# Editing an antibody Fv against a PilZ domain-containing protein

The target is a PilZ domain-containing protein from Myxococcota.

Target sequence: MSHFRAHERRSVRLPVDLVGQRSGASSRGLVIDVSLAGAGLETEEALLAGEHLTISFATPTLWDPLVVMAVVAWAQPPQWIDAPEAGGRGRLVARAGVQFEFAAPADVLAMFDMLSAL

Starting Fv, numbered sequentially along each chain: VH: QVQLQESGPGLVKPSETLSLTCTVSGYSIIGIDMWGWIRQPPGKGLEWIGSILYLFSPHYNPSLKTRVTISVDTSKNQFSLKLSSVTAADTAVYYCARLYRKVPPKPGVPRRPNYIWGQGTMVTVSS VL: QSALTQPPSASGSPGQSVTISCTGTSSDIGGYNGVSWYQQHPGKAPKLMIYEVSKRPSGVPDRFSGSKSGNTASLTVSGLQAEDEADYYCSSRLKGPRLVFGGGTKLTVL

This is the structural model for those sequences.
């Protein structure tokens, strides 16, 4: 239980699916840091601050993805990102930060279990 | 648009290792999808062998767990099956698949299950 | 050993309805809404007909319907047609996570 603290952000590279709750627009994203409170994202398309998202994570303990509601706290336009470990060519990405919006204690526990298994 | 194709030897000798590769076209295996292997002996039913989520350890059918290894090669967009110490009982059609998982609904979009099966490949275990 | 139990065969005449059962336990069918049904014609890969107990993929006719009660799931094929003659398999999620299949039912159209 002490491996992951609620405020501790960890550097990760976790693929996620994102769906805009109002727009229905979907895209793939990469979580680059995460805590129980929120995440930093790299996305294929720019997000908008204040946008509500449904984020889907794979988990080691459940067949179906963990689905988490979130709100975009900040978003940046696309930027060139150097990626030496990815062959050194870099790529254009949009970065954003989100805050998670959990509906029930079971959802928090599922997120904690997923993060603890990393 | 997304296609899965099994490849590997169609004939394997008893006691050797069966090795198959699934090539995924038109879709990246780096993501949250569950990729799996299912087999069907001639004239018999379907059997789930195991599955893998990218970045997580695979999950295996307990009856096969000691002999099976499933792995991912992201550079080739492939996942693979190894089944060791084969016998005639391992003769089957082997399918690779993106296995169905519940996904969140999208507003205004009809629900579509996110599954795809390969065409299957026959593997015979014989001397 | 977590196989789901299906009758080995079922039959009906054109235009009739046939129901195929799939019986498991509280650990699979009874505990999860992850039941699927697959249709398989000879020499072909299985085709998904029903998912999440009762939902149909796009392109599957509404004469195919699914349900469950307790530990038993059912596939009903109404308005039976010659092309419905095939093998039918149920599947369910199981803790682990794991997946199990039924033994299959050969549906004959008389």
């Amino acid at each position: 239980m002490s491996h992951f603290r609620a405020h501790e952000r960890r550097s990760v590279r976790l693929p996620v699916d994102l769906v805009g709750q109002r727009s229905g627009a979907s895209s793939r994203g990469l979580v680059i840091d995460v805590s129980l409170a929120g995440a930093g994202l790299e996305t294929e398309e720019a997000l908008l601050a204040g946008e509500h998202l449904t984020i889907s994570f794979a988990t080691p303990t459940l067949w179906d993805p963990l689905v988490v509601m979130a709100v975009v706290a900040w978003a940046q336009p696309p930027q060139w990102i150097d990626a030496p470990e990815a062959g050194g060519r870099g790529r254009l990405v949009a970065r954003a930060g989100v805050q998670f919006e959990f509906a029930a204690p079971a959802d928090v526990l599922a997120m904690f279990d997923m993060l603890s298994a990393l | 648009q997304v296609q899965l194709q099994e490849s590997g030897p169609g004939l394997v000798k008893p006691s050797e290792t069966l090795s198959l590769t699934c090539t995924v076209s038109g879709y990246s295996i780096i993501g949250i999808d569950m990729w799996g292997w299912i087999r069907q002996p001639p004239g018999k039913g379907l059997e789930w062998i195991g599955s893998i989520l990218y970045l997580f350890s695979p999950h295996y059918n307990p009856s096969l767990k000691t002999r099976v290894t499933i792995s991912v090669d992201t550079s080739k967009n492939q996942f693979s099956l190894k089944l060791s110490s084969v016998t005639a009982a391992d003769t089957a059609v082997y399918y690779c698949a993106r296995l169905y998982r519940k996904v969140p609904p999208k507003p205004g979009v009809p629900r579509r299950p996110n599954y795809i099966w390969g065409q299957g490949t026959m593997v015979t275990v014989s001397s | 050993q977590s196989a789901l139990t299906q009758p080995p065969s079922a039959s009906g005449s054109p235009g009739q309805s046939v129901t195929i059962s799939c019986t498991g336990t509280s650990s699979d069918i009874g505990g999860y809404n992850g039941v699927s049904w697959y249709q398989q014609h000879p020499g072909k890969a299985p085709k998904l007909m029903i998912y999440e107990v009762s939902k149909r993929p796009s392109g599957v006719p509404d004469r195919f319907s699914g349900s469950k009660s307790g530990n038993t799931a059912s596939l009903t094929v109404s308005g039976l047609q010659a092309e419905d003659e095939a093998d039918y398999y149920c599947s369910s999620r199981l803790k682990g996570p794991r997946l199990v299949f039924g033994g299959g039912t050969k549906l004959t159209v008389l």

All effects on binding are estimated from computed structures, and none has been tested experimentally.

## The heavy-chain loops and the target's strands

The first variant combines H:Ile30Tyr, H:Phe56Tyr and L:Arg93Leu (H: marks the heavy chain, L: the light, and target residues have no prefix). It scores far below the starting design. In CDR-L3, leucine still lies against Trp63 but cannot replace arginine's salt bridge to Asp64. In CDR-H2, H:Tyr56 gains a hydrogen bond to the Ala58 backbone and loses Leu118, while H:Tyr30 in CDR-H1 reaches Pro15 and Leu30. The losses may outweigh these gains, though no single edit can be blamed.

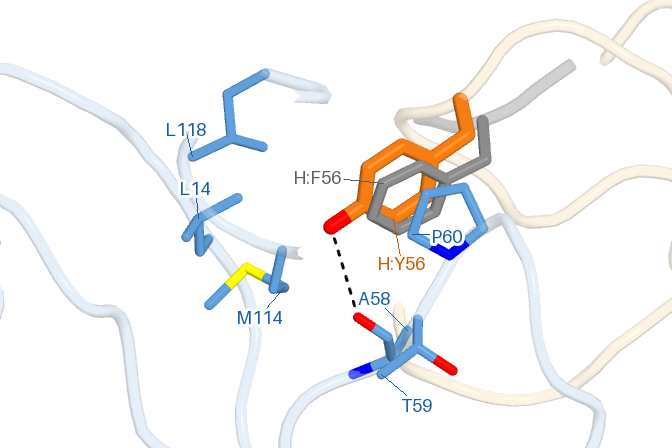
H:Phe56Tyr, with the old side chain gray, the new one orange, and target residues including Ala58, Pro60 and Leu118 blue. Each close-up shows one of several predicted models, with close polar atoms joined by dashes; only those that persist from model to model count as bonds in the text.

H:Pro104Thr, made alone in CDR-H3, is computed to be favorable and becomes the running best. Proline rested on Thr54 and Val67; threonine meets Val19, Thr54 and Ser56 and hydrogen-bonds to Ser56. Its methyl and hydroxyl groups plausibly suit a strand surface that mixes nonpolar and polar side chains.

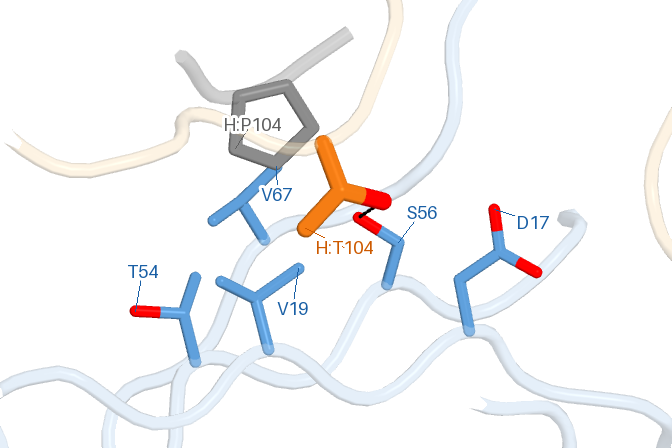
H:Pro104Thr beside Val19, Thr54, Ser56 and Val67.

With H:Leu55Ser, H:Thr104Pro and L:Gly96Glu, the predicted effect is neutral, and the running best stands. Proline gives up the Ser56 bond, serine in CDR-H2 only grazes Leu14 and Pro15, and a CDR-L3 backbone bond to Thr61 disappears. The contacts do not explain why these losses are tolerated, but threonine is evidently not essential in every background.

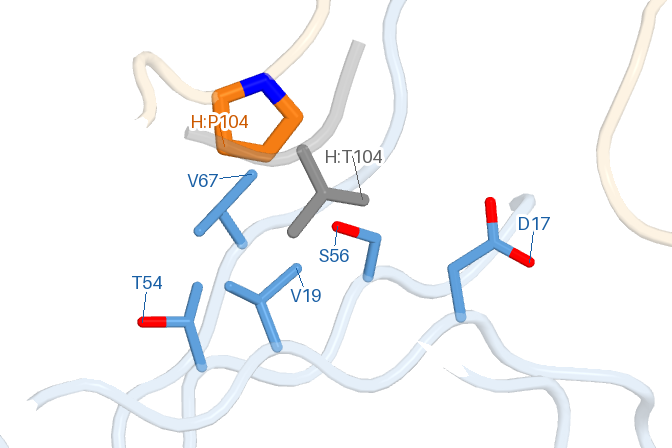
H:Thr104Pro beside Val19, Thr54, Ser56 and Val67.

Next come H:Arg101Gln, H:Pro107Asp and L:Leu94Glu, and the modelled interface deteriorates sharply. H:Arg101 had bonded to the Trp63 backbone and lain along Trp63 and Pro65, while H:Pro107 had met Gln21 and Gly24. Neither replacement holds a lasting contact, and H:Lys102 lets go of Asp64. This suggests a broad loosening of CDR-H3, which a new backbone hydrogen bond between L:Glu94 and Trp63 does not offset.

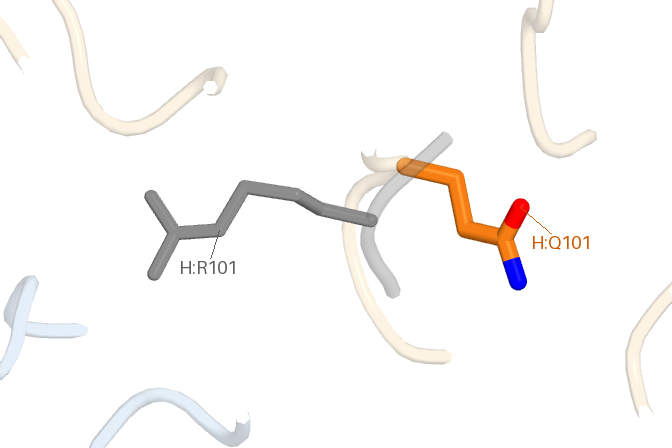
H:Arg101Gln, with the old binder laid onto the new pose and no target residue near enough to draw.

The variant carrying H:Ile30Ser, H:Gly31Lys and H:Arg111Val scores below the running best. Arg28 loses its hydrogen bonds with H:Tyr27, H:Ser28 and the backbone at heavy position 30. Because H:Arg111 in CDR-H3 only brushed Val67, the disturbance in CDR-H1 seems the likelier cause.

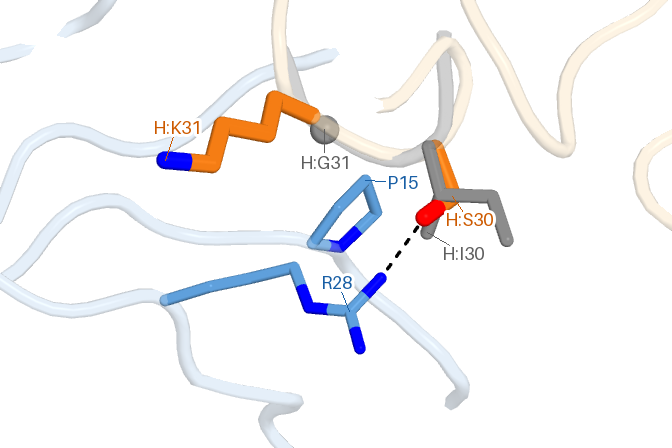
H:Ile30Ser and H:Gly31Lys near Pro15 and Arg28.

For H:Leu55Phe, H:Tyr100Gly and H:Thr104Val, the predicted effect is strongly negative. Phenylalanine spreads across Arg13, Leu14 and Pro15, and glycine forms a backbone hydrogen bond with Trp63. Valine, however, has threonine's shape without its hydroxyl and loses the Ser56 bond. That loss was tolerated earlier, so other changes probably contribute, perhaps a more flexible CDR-H3 once glycine replaces tyrosine.

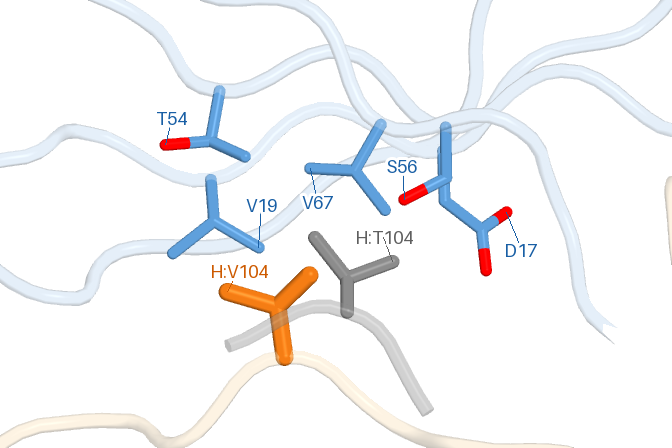
H:Thr104Val beside Val19, Thr54, Ser56 and Val67.

## Around Trp63

Together, H:Leu99Gly, L:Leu94Asp and L:Pro97Phe are computed to be very unfavorable. In CDR-L3, phenylalanine covers the loop from Pro60 to Trp63, and L:Asp94 adds a backbone hydrogen bond to Trp63. Glycine, though, removes the CDR-H3 side chain that leaned on that tryptophan. Added contact nearby may be a poor substitute for nonpolar support of its large ring.

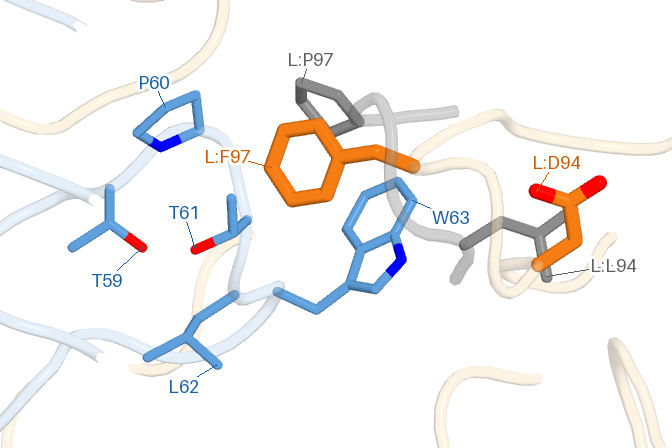
L:Pro97Phe and L:Leu94Asp along the loop from Thr59 to Trp63.

The modelled interface deteriorates with H:Tyr27Pro, H:Leu99Phe and L:Pro97Ala combined. Phenylalanine keeps the Trp63 contact, but the small alanine only skims the loop where proline met Thr61 and Trp63. In CDR-H1, Arg28 loses its bond to H:Tyr27 and its backbone bond with H:Ser28. Either site could account for the decline.

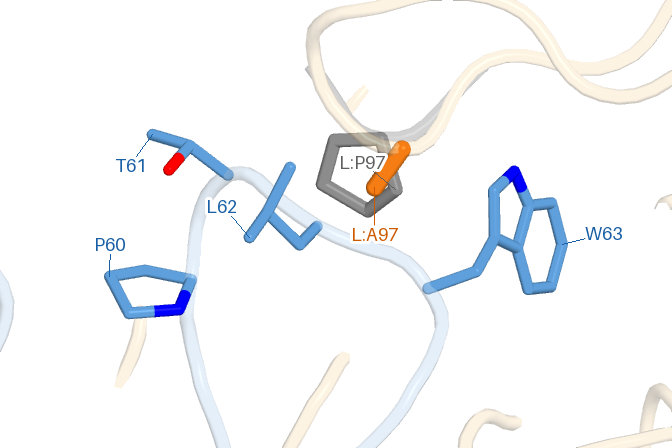
L:Pro97Ala beside Pro60, Thr61, Leu62 and Trp63.

H:Met34Pro alone scores about level with the running best and is not kept. Like methionine, proline at this CDR-H1 position offers Trp63 a nonpolar surface. H:Arg101 trades its bond to the Trp63 backbone for a salt bridge with Asp17, and H:Tyr27 loses its bond to Arg28. These shifts may roughly cancel.

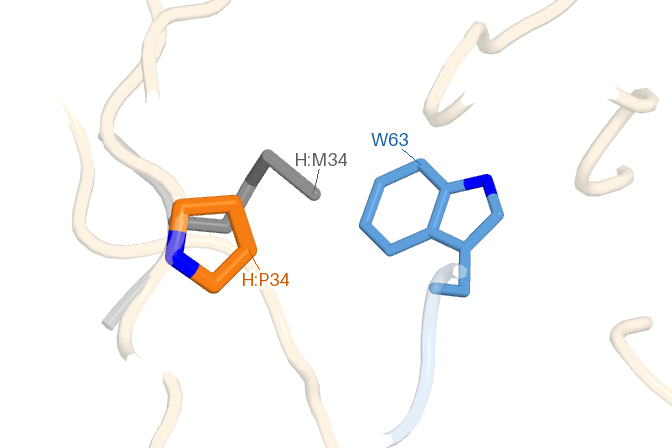
H:Met34Pro next to Trp63.

## CDR-H1 and Arg28

On its own, H:Gly31Lys has a strongly negative predicted effect. Lysine makes only glancing contact with Asp17 and Arg28, while H:Tyr27 and H:Ser28 lose their hydrogen bonds to Arg28, as they did in the earlier variant with this edit. Glycine may permit a loop shape that lysine disfavors, or the added positive charge may repel Arg28. The contacts leave unclear why the earlier combination suffered less.

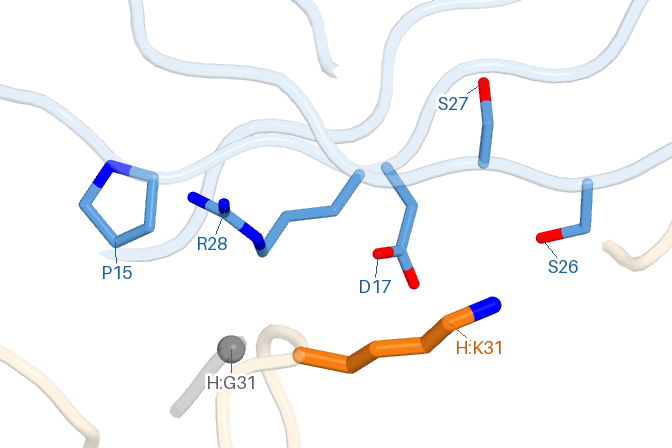
H:Gly31Lys near Pro15, Asp17 and Arg28.

A variant with H:Ser28Asn, H:Asp33Asn and H:Tyr54Ile scores far below the running best. H:Asn28 keeps the backbone bond to Arg28 but not serine's additional hydrogen bond. H:Asn33 removes a negative charge near that arginine, and isoleucine in CDR-H2 loses tyrosine's contact with Pro15. Weaker electrostatic attraction and lost ring packing are both plausible costs.

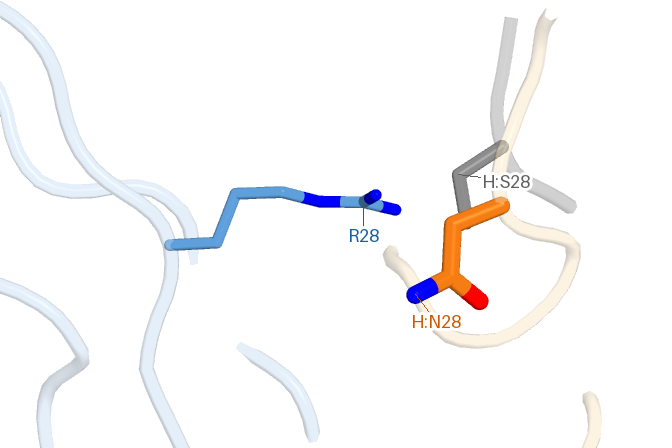
H:Ser28Asn next to Arg28.

## The backbone of the Trp63 loop

When H:Met34Pro is joined by L:Leu94Ile and L:Pro97Arg, the modelled interface improves, and all three edits enter the running best. L:Arg97 hydrogen-bonds to the backbone of Thr59, Pro60 and Leu62 while lying against Leu62 and Trp63. Arginine's long side chain ends in hydrogen-bond donors well suited to exposed carbonyls. The H:Arg101 salt bridge to Asp17 also reappears. Since H:Met34Pro was neutral alone and L:Ile94 scarcely reaches Trp63, arginine is a plausible contributor, but no variant isolates it.

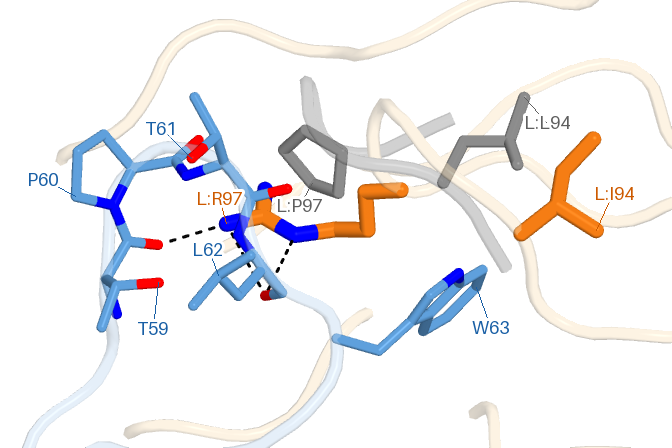
L:Pro97Arg and L:Leu94Ile along the loop from Thr59 to Trp63.

The combination of H:Ser28Gly, H:Pro34Lys and H:Lys102Arg is computed to be highly unfavorable. In CDR-H3, H:Lys102 had rested on Asp64 and made a backbone hydrogen bond with it; arginine, despite having the same charge, sits against Pro65 instead. H:Gly28 loses the backbone bond to Arg28. H:Lys34 does bond to the Trp63 backbone, but placing a charge in this nonpolar setting may be costly.

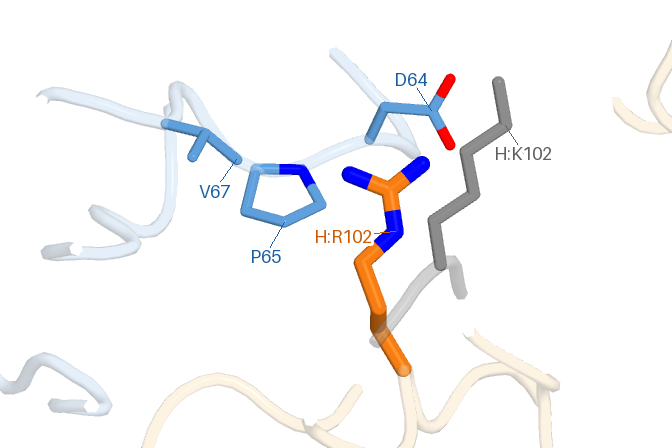
H:Lys102Arg near Asp64, Pro65 and Val67.

## The edges of the interface

H:Leu55Ser, H:Val103Pro and H:Val109Arg together have a positive predicted effect and are carried forward. Serine reduces leucine's packing against Leu14 to a light touch, and neither CDR-H3 position holds the target before or after. The gains appear elsewhere: H:Thr104 settles against Ser56, H:Pro105 meets Val67, and H:Tyr27 regains its bond to Arg28. The benefit may be indirect, perhaps through proline stiffening CDR-H3, though the edits cannot be separated.

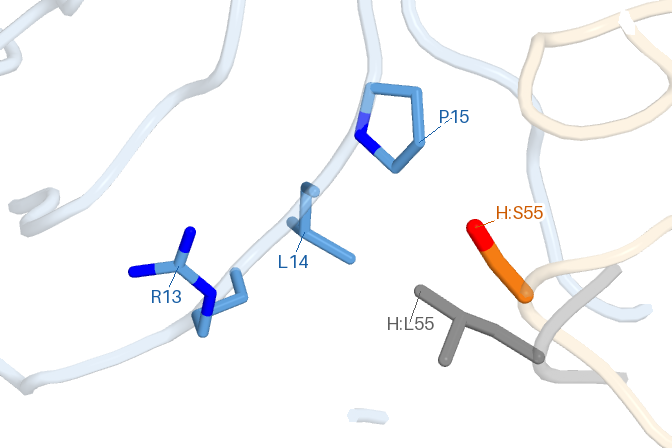
H:Leu55Ser beside Arg13, Leu14 and Pro15.

With H:Ser28Trp, H:Arg109Asn and L:Leu99Met, the modelled interface holds about steady, so the running best is retained. Tryptophan lies against Arg28 in place of serine's backbone bond, while H:Tyr27 loses its hold there. Methionine in CDR-L3 makes fuller contact with Trp63, and H:Asn109 stays off the target. The new packing may balance what is lost.

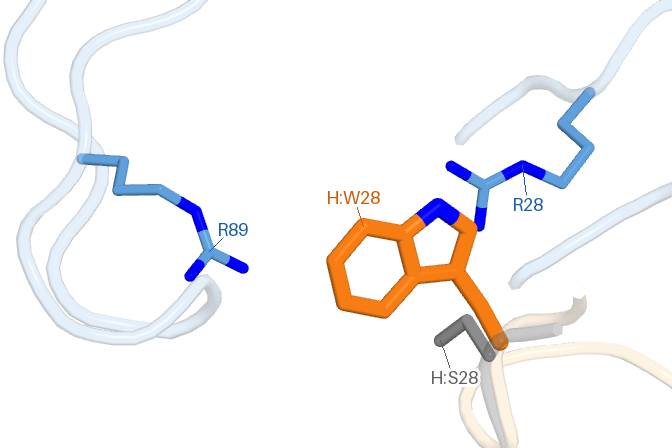
H:Ser28Trp near Arg28 and Arg89.

The variant with H:Arg109Leu, H:Arg111Met and L:Gly96Met is computed to be neutral and is not adopted. Neither new CDR-H3 side chain engages the target, and only a faint contact between H:Arg111 and Ser26 is lost. L:Met96 and L:Arg97 gain packing against Thr61, which apparently adds little.

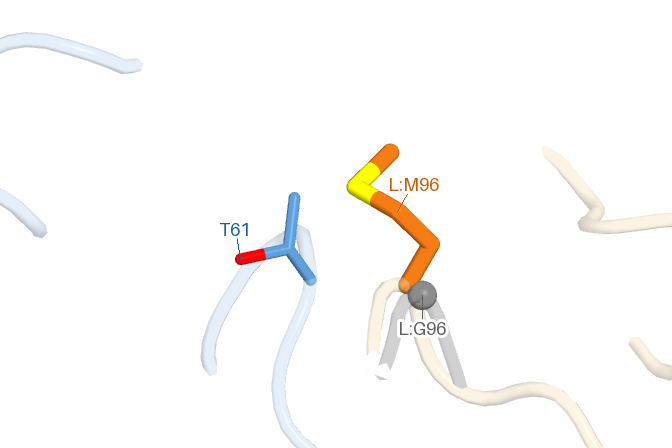
L:Gly96Met next to Thr61.

## The whole interface

The best design carries H:Met34Pro, H:Leu55Ser, H:Val103Pro, H:Pro104Thr, H:Val109Arg, L:Leu94Ile and L:Pro97Arg. It scores far above the start, and its interface is predicted with confidence.

Final sequence: VH: QVQLQESGPGLVKPSETLSLTCTVSGYSIIGIDPWGWIRQPPGKGLEWIGSILYSFSPHYNPSLKTRVTISVDTSKNQFSLKLSSVTAADTAVYYCARLYRKPTPKPGRPRRPNYIWGQGTMVTVSS VL: QSALTQPPSASGSPGQSVTISCTGTSSDIGGYNGVSWYQQHPGKAPKLMIYEVSKRPSGVPDRFSGSKSGNTASLTVSGLQAEDEADYYCSSRIKGRRLVFGGGTKLTVL

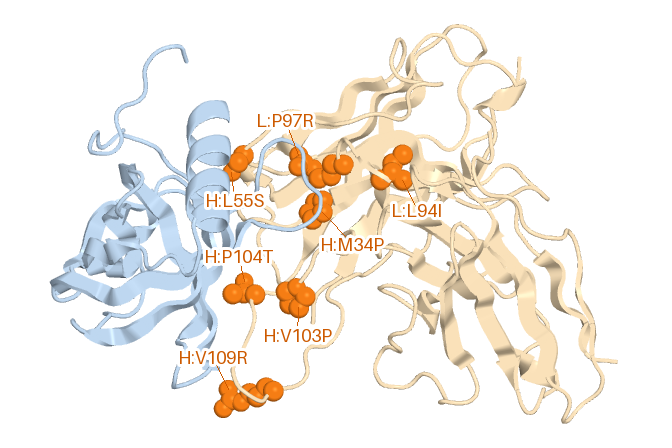
The final complex, with the target pale blue, the binder pale orange and side chains that differ from the start as orange spheres.

The predictions favor a binder that surrounds Trp63 with nonpolar surface, here H:Pro34 (or methionine) and H:Leu99, and supplies polar partners nearby. L:Arg97 donates hydrogen bonds to the loop backbone, L:Arg93 and H:Lys102 engage Asp64, and H:Arg101 pairs with Asp17. On the strands, they favor a small hydroxyl-bearing residue at heavy position 104, the only gain traced to a single edit. The best design also keeps aromatic H:Tyr54 on Pro15 and H:Phe56 on Ala58, Pro60 and Leu118, with H:Tyr27, H:Ser28 and H:Ile30 holding Arg28.

The clearest thing to avoid is lysine in place of H:Gly31. With less certainty, because the edits came in groups, the predictions also disfavor removing the H:Leu99 side chain, neutralizing H:Asp33, H:Arg101 or L:Arg93, and replacing H:Lys102. Heavy position 109 and light position 96 appear tolerant of varied side chains, and extra contact at the edges does not by itself improve predicted binding.